# A minibinder against a GntR family transcriptional regulator

The target is a DNA-binding GntR family transcriptional regulator from Actinomycetes.

Target sequence: MSVDSDGPEPIYRQIAAVITGRIADGTYAPNRLVPSEAAVCEEFGVSRRTARSAYQVLAEQGLVVTAPGKGTYVAPRQGSSKGKEH

Starting binder sequence: SNEEEEEENEEEEEAISRRALQRIIVRFTIYLLDRGADGAIEVIRIFTRLMRGEDDDEAFEELERVIEGFDEELKREILSVFNEILEYKERQ

This is the structural model for those sequences.
């Protein structure tokens, strides 16, 4: 866990960045669930509002998608391979 | 002795440097995502793997491929952070 409550960046953006790194390195695989908001609260010691705001950032960035009734998933994503198919 | 005090100060400085580097990477992740650059996730993956001890030369080769099409200012910023990670690793 690497959030800095004394730094200039809002905590929820820092949490979003940490989760981004986990998605990027495969800790949370494409099409799999990310931790619940409650799990984020426990891990980072933050409010539900802060955890929700972090996930809003991830959704705005296209890194997660919410499936109604099922939760929030890592978005389907291919690597940056430059293979062009047309 | 003076030598023992110098060794303890160096260990403290290294721990401070590690934490500071981790904070730099979190802030740079935010920055990359805000710019919306294609390949930003790949850059973040490379940094994370390098911090975990992945091979430096392989990481650099992969980074060069990922950022090939980025604008020059962004490339310089990415490479600056990459070099900070390498410098940190050399001090361990």
């Amino acid at each position: 866990m690497s959030v800095d409550s004394d730094g200039p960046e809002p905590i929820y953006r820092q949490i979003a960045a940490v989760i981004t790194g986990r998605i990027a390195d495969g800790t949370y695989a494409p099409n799999r669930l990310v931790p619940s908001e409650a799990a984020v609260c426990e891990e980072f010691g933050v409010s539900r509002r802060t955890a929700r705001s972090a996930y809003q950032v991830l959704a705005e960035q296209g890194l997660v998608v919410t499936a109604p009734g099922k939760g929030t998933y890592v978005a389907p994503r291919q690597g940056s391979s430059k293979g062009k198919e047309h | 002795s003076n030598e023992e005090e110098e060794e303890e100060n160096e260990e403290e400085e290294e721990a401070i440097s590690r934490r500071a580097l981790q904070r730099i990477i979190v802030r740079f992740t935010i920055y990359l995502l805000d710019r919306g650059a294609d390949g930003a996730i790949e850059v973040i993956r490379i940094f994370t793997r390098l911090m975990r001890g992945e091979d430096d030369d392989e990481a650099f080769e992969e980074l060069e491929r990922v950022i090939e099409g980025f604008d020059e200012e962004l490339k310089r910023e990415i490479l600056s952070v990459f070099n900070e990670i390498l410098e940190y690793k050399e001090r361990q």

All structures and outcomes here are computed predictions, and none has been confirmed by experiment.

## Binder helix 2 and its neighbours

Round 1 substitutes Ile30Thr and Arg45Gln in the binder, and the variant is expected to bind more weakly than the start. Ile30 normally lies against target Glu9, Arg13, Gln14 and Ala17, and Arg45 against target Ala24. The variant has no reliable docked position, so its contacts are unknown, though threonine plausibly offers too little nonpolar surface.

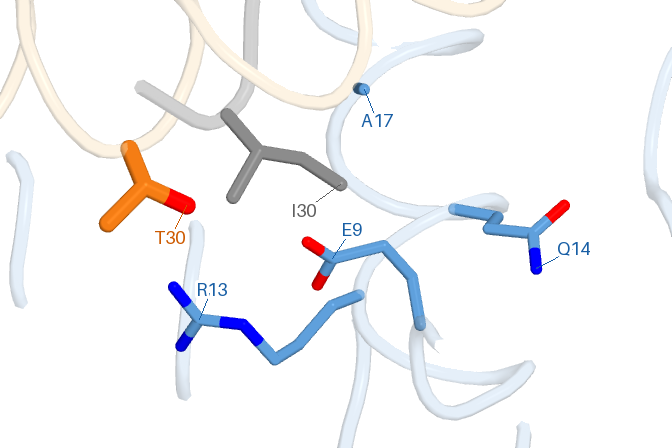
Ile30Thr is overlaid on the earlier pose beside target Glu9, Arg13, Gln14 and Ala17, with the old side chain gray, the new one orange and target residues blue. Dashes in these pictures mark polar contacts in a single prediction; the description keeps to bonds found in a majority of the models.

Round 2 pairs Ile25Leu with Val26Thr, for a predicted stronger binder. Leu25 reaches target Met1, where isoleucine had no stable contact. Thr26 keeps valine's packing against target Gln14, and its similar shape carries a hydroxyl suited to the new hydrogen bond with the target's Ser2 backbone. Elsewhere, binder Leu33 gains a backbone hydrogen bond to target Gln61, while binder Arg52 loses its salt bridge to target Asp25. Both substitutions are kept.

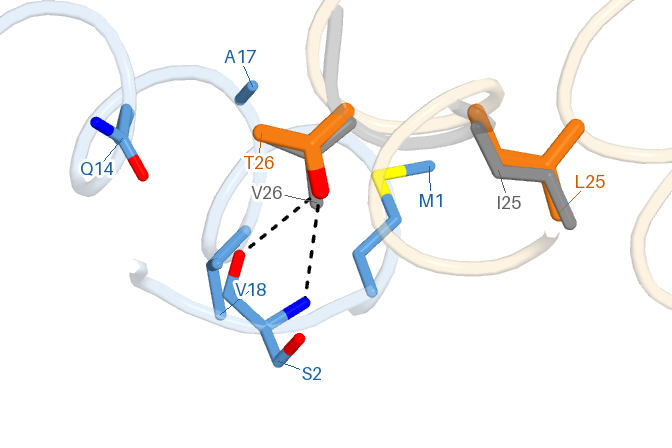
Val26Thr and Ile25Leu are shown with target Met1, Ser2 and Gln14.

With Thr29Gly and Thr48Glu, round 3 is expected to be a much weaker binder than the best design so far, and its placement is uncertain. Glycine removes a side chain that touches target Met1, Ala17 and Thr20, and tends to loosen helices. Position 48 rests on target Asp25, which could repel a glutamate.

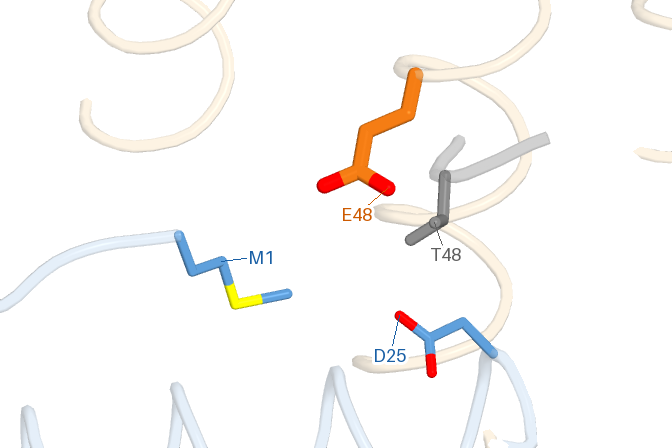
Thr48Glu is overlaid on the earlier pose near target Met1 and Asp25.

## The shared face of helices 2 and 3

Round 4 tries Ile44Phe and Arg45Ser, and predicted binding falls sharply. Both original side chains meet target Ala24, and no dependable pose remains. An aromatic ring may crowd this spot, while serine may be too short to reach it.

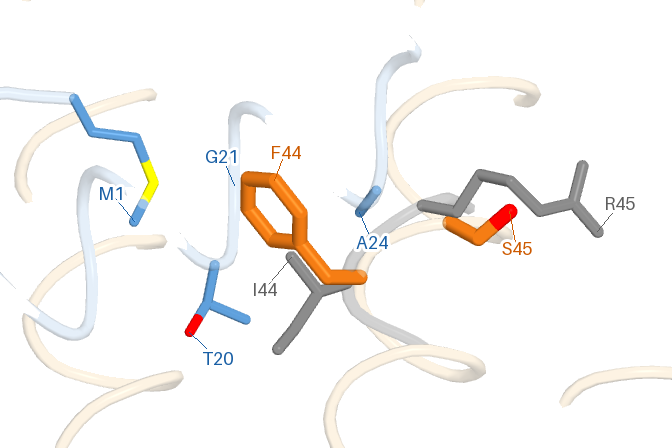
Ile44Phe and Arg45Ser are shown with target Thr20, Gly21 and Ala24.

Leu25Ala, Ile30Leu and Leu33Ser make round 5 a far weaker binder in prediction. The complex is too uncertain to read. Shortening positions 25 and 33 probably sacrifices packing on target Met1, Thr20 and Gln61, and leucine branches differently from the isoleucine that fits against target Glu9, Arg13 and Gln14.

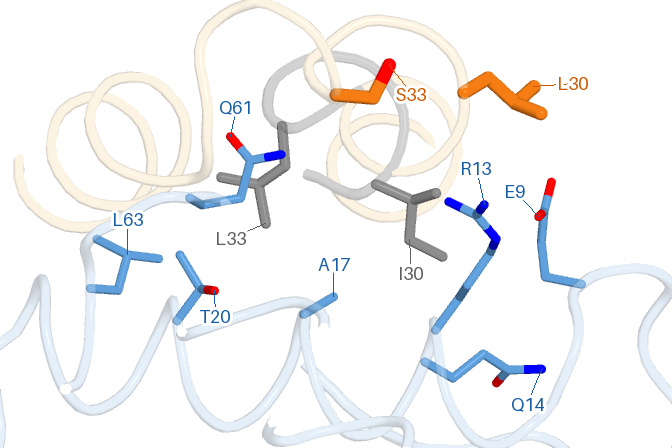
Ile30Leu and Leu33Ser are overlaid on the earlier pose near target Arg13, Gln14, Thr20 and Gln61.

Round 6 combines Leu25Ala, Thr26Asp and Asp34Thr, and a much weaker binder is again expected. With no trustworthy pose, the cause is open. The substitutions endanger the packing on target Met1 and the hydrogen bond to target Ser2, and remove the charge that pairs with target Arg13.

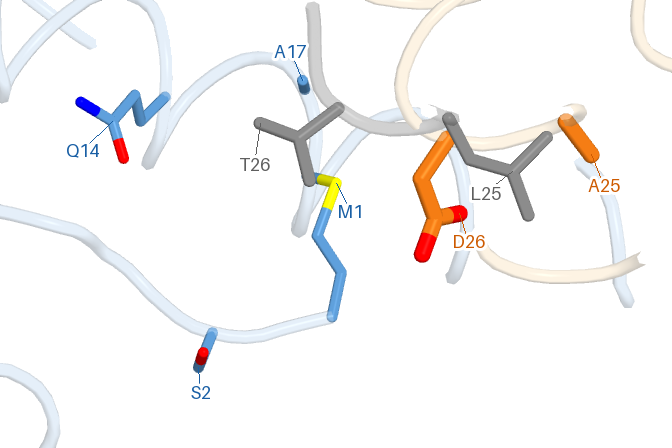
Thr26Asp and Leu25Ala are shown with target Met1, Ser2 and Gln14.

In round 7, Leu33Asp and Ile41Leu greatly weaken predicted binding, leaving no clear docking arrangement. Aspartate puts a charge where leucine covers target Thr20 and Gln61, which is probably costly. Ile41Leu may also disturb the fit against target Ala24 and Leu63.

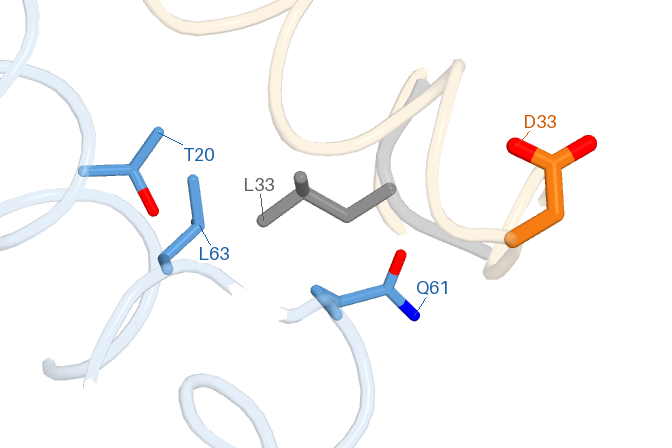
Leu33Asp is overlaid on the earlier pose beside target Thr20, Gln61 and Leu63.

## Around target Asp25, Leu63 and Met1

Round 8 introduces Asp38Glu, Thr48Ile and Arg91Gln, and is expected to be a stronger binder. Threonine at 48 touched only target Asp25, whereas isoleucine also covers target Gly21, whose lack of a side chain leaves room for a nonpolar group. The salt bridge from binder Arg52 to target Asp25 returns. Positions 38 and 91 make no lasting contact, so Ile48 is the likeliest contributor, though it is not tested alone. All three carry forward.

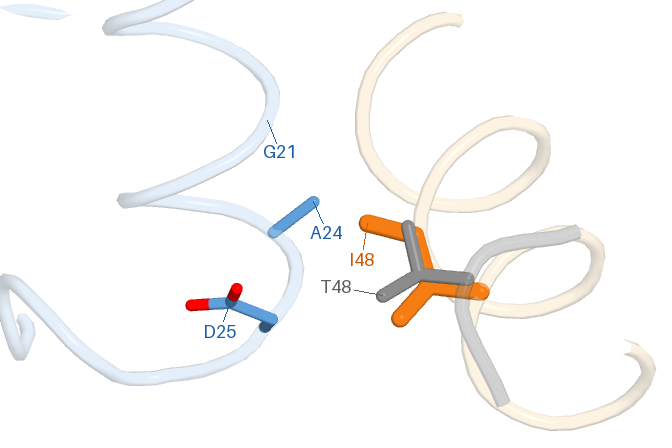
Thr48Ile is shown with target Gly21, Ala24 and Asp25.

Predicted binding strengthens again in round 9, with Gln22Glu and Ile41Val. Position 22 touches target Met1 before and after. Valine retains the contacts with target Ala24 and Leu63 and adds target Ile23, suggesting that a smaller branched side chain seats more closely. This variant becomes the best design so far.

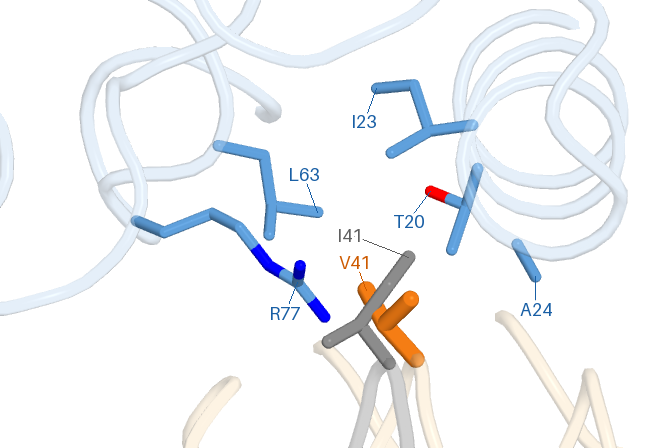
Ile41Val is shown with target Ile23, Ala24 and Leu63.

Round 10, with Glu22Thr and Glu38Gly, yields an expected weaker binder. Threonine still touches target Met1, and position 38, in a loop, stays off the target. The contacts do not explain the loss.

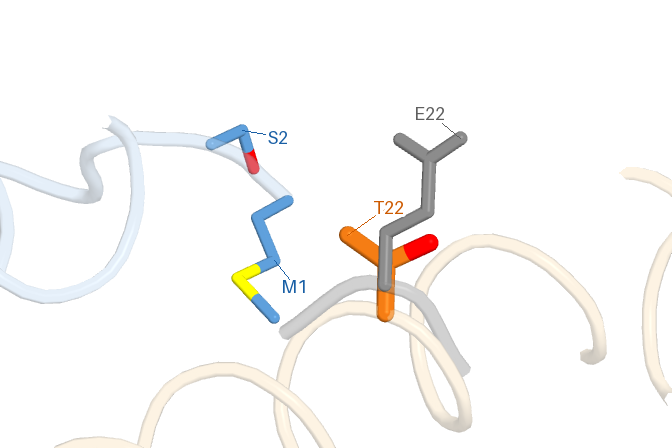
Glu22Thr is shown with target Met1 and Ser2.

## Around target Arg13 and Gln61

Round 11 brings Arg23Glu, Ile30Met, Asp34Ser and Glu38Met, and is predicted to bind far more weakly. Met30 keeps isoleucine's partners, Met38 makes no stable contact, and binder Leu33 picks up target Ala16. However, position 23 loses its salt bridge to target Asp4, and position 34 its bridge to target Arg13. Lost charge pairing is the most plausible explanation.

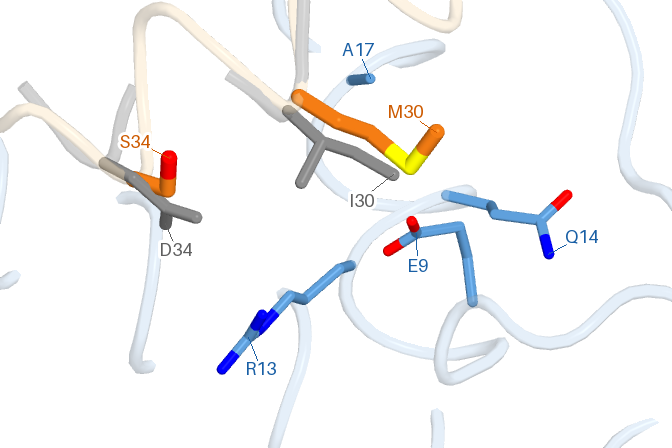
Ile30Met and Asp34Ser are shown with target Glu9, Arg13 and Gln14.

A much weaker binder is expected from Glu22Leu, Arg27Leu and Ile30Gln in round 12. The original residues meet target Met1, Glu9 and the Arg13–Gln14 patch, respectively, and the variant cannot be placed reliably. Removing a positive charge beside target Glu9 could hurt, as could making position 30 polar.

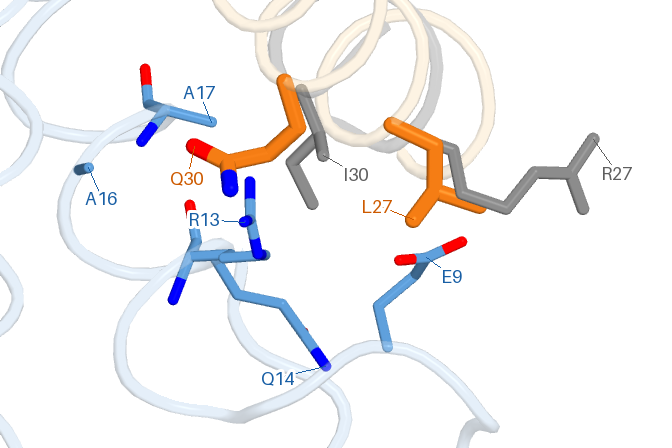
Ile30Gln and Arg27Leu are overlaid on the earlier pose near target Glu9, Arg13 and Gln14.

Round 13 makes Glu22Ile, Ile30Val, Leu33Glu and Arg45Lys, with a steep drop in predicted binding. Its pose is uncertain too. Valine trims the packing surface at 30, and glutamate puts a charge against target Gln61; either might be responsible. Lysine preserves the positive charge at 45, which sits near target Arg77.

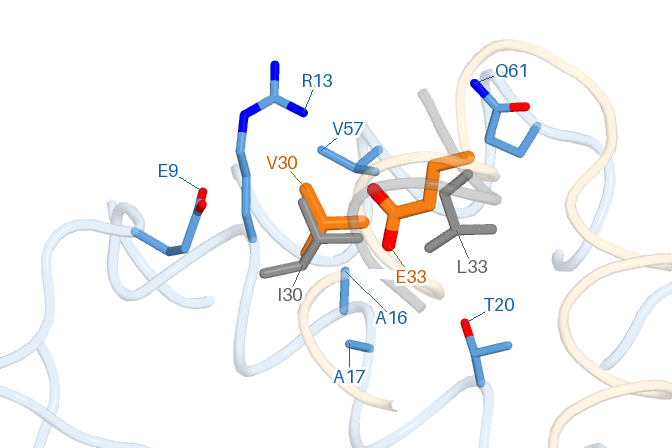
Ile30Val and Leu33Glu are overlaid on the earlier pose near target Arg13, Ala17 and Gln61.

Leu33Glu, Val41Lys and Arg45Asp, in round 14, are also expected to give a far weaker binder, without a credible pose. Aspartate might ease repulsion from target Arg77, but any benefit is hidden. Charges now occupy both position 33 and the greasy site formed by target Ile23, Ala24 and Leu63, where shedding water would be expensive.

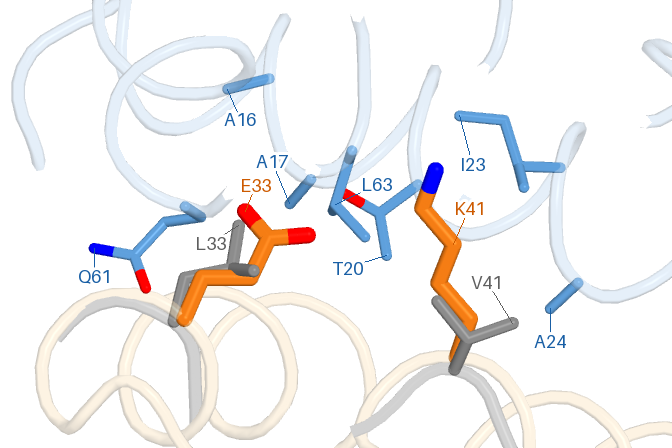
Val41Lys and Leu33Glu are overlaid on the earlier pose near target Ile23, Ala24, Gln61 and Leu63.

## The rim and the supporting helices

Round 15 tests Glu6Asp, Arg18His and Ile78Ala, and the expectation is a stronger binder. None of these positions holds a contact with the target, before or after. Binder Leu25 regains a lapsed contact with target Met1, and binder Leu33 touches target Ala16, so the effect may be an indirect shift in fit. All three are retained.

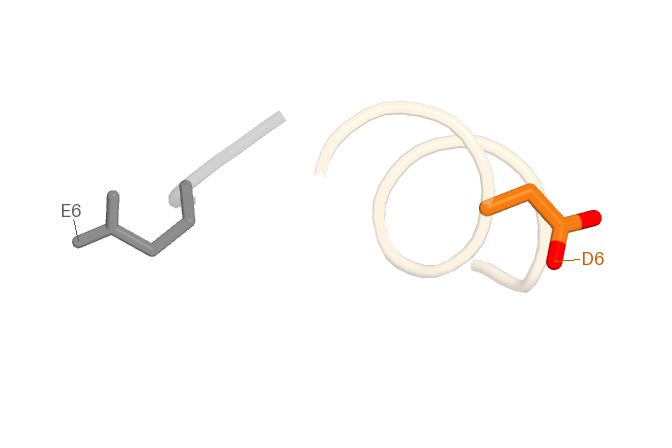
Glu6Asp is shown with the old binder overlaid on the new pose and no target residue close enough to draw.

Round 16 adds Glu3Met, Ala40Ile, Ile44Val and Glu84Lys, and is predicted to bind more strongly still. Ile40 reaches target Gln61, where alanine made no firm contact. Val44 keeps its hold on target Ala24, and binder Val41 renews its contact with target Ile23. Positions 3 and 84 stay outside the interface. Better-matched side-chain sizes on helix 3 may explain the gain, and all four substitutions are kept.

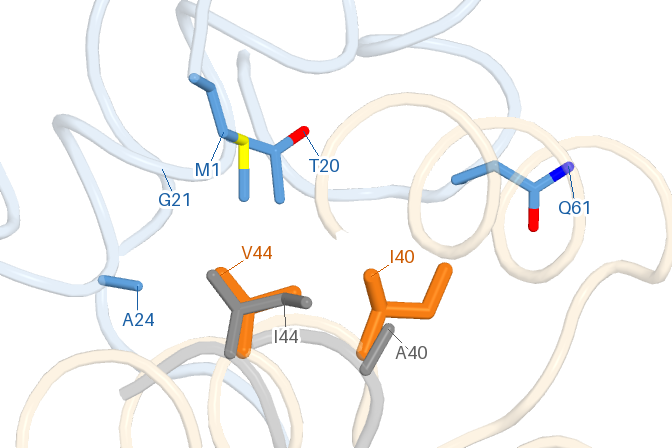
Ile44Val and Ala40Ile are shown with target Ala24 and Gln61.

With Leu25Glu and Glu42Ser, round 17 is expected to be a much weaker binder, and its docking is unresolved. Glu42 only grazes target Gln78, Gly79 and Ser80. Suspicion therefore falls on replacing the leucine against target Met1 with a charge.

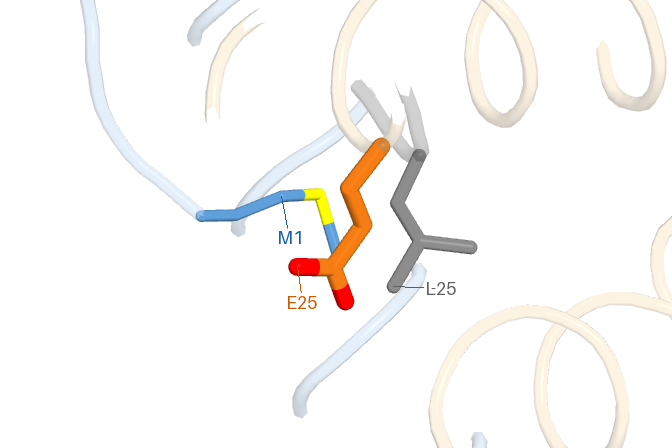
Leu25Glu is shown with target Met1.

## What the target asks of a binder

The best design overall comes from round 16. It has a confidently modelled interface and is expected to be a far stronger binder than the start.

Final binder sequence: SNMEEDEENEEEEEAISHRALERILTRFTIYLLDRGAEGIVEVVRIFIRLMRGEDDDEAFEELERVIEGFDEELKREALSVFNKILEYKEQQ

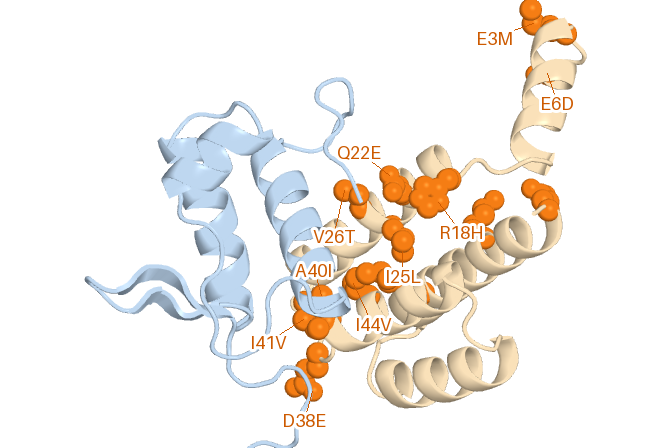
The final complex shows the target in pale blue, the binder in pale orange and the side chains that differ from the start as orange spheres.

The predictions favor a largely nonpolar face on binder helices 2 and 3, although substitutions always came in groups, so individual preferences are inferred. On helix 2, they favor Leu25 against target Met1, Thr26 hydrogen-bonded to the target's Ser2 backbone, and Thr29 against target Ala17 and Thr20. Ile30 fits target Glu9, Arg13 and Gln14, while Leu33 covers target Ala16, Val57 and Gln61. Every variant replacing Ile30 or Leu33 fares worse.

On helix 3, they favor branched aliphatic side chains of the right size: isoleucine at 40 and 48, reaching target Gln61 and Gly21, and valine at 41 and 44, beside target Ala24. Binder Arg45 packs on target Ala24 and hydrogen-bonds to its backbone. Binder Asp34 and Arg52 supply opposite charges for target Arg13 and Asp25.

The predictions disfavor charges at binder positions 25, 33 and 41, acids at 26 and 48, glycine at 29, an aromatic ring at 44, and the loss of complementary charges around the nonpolar face.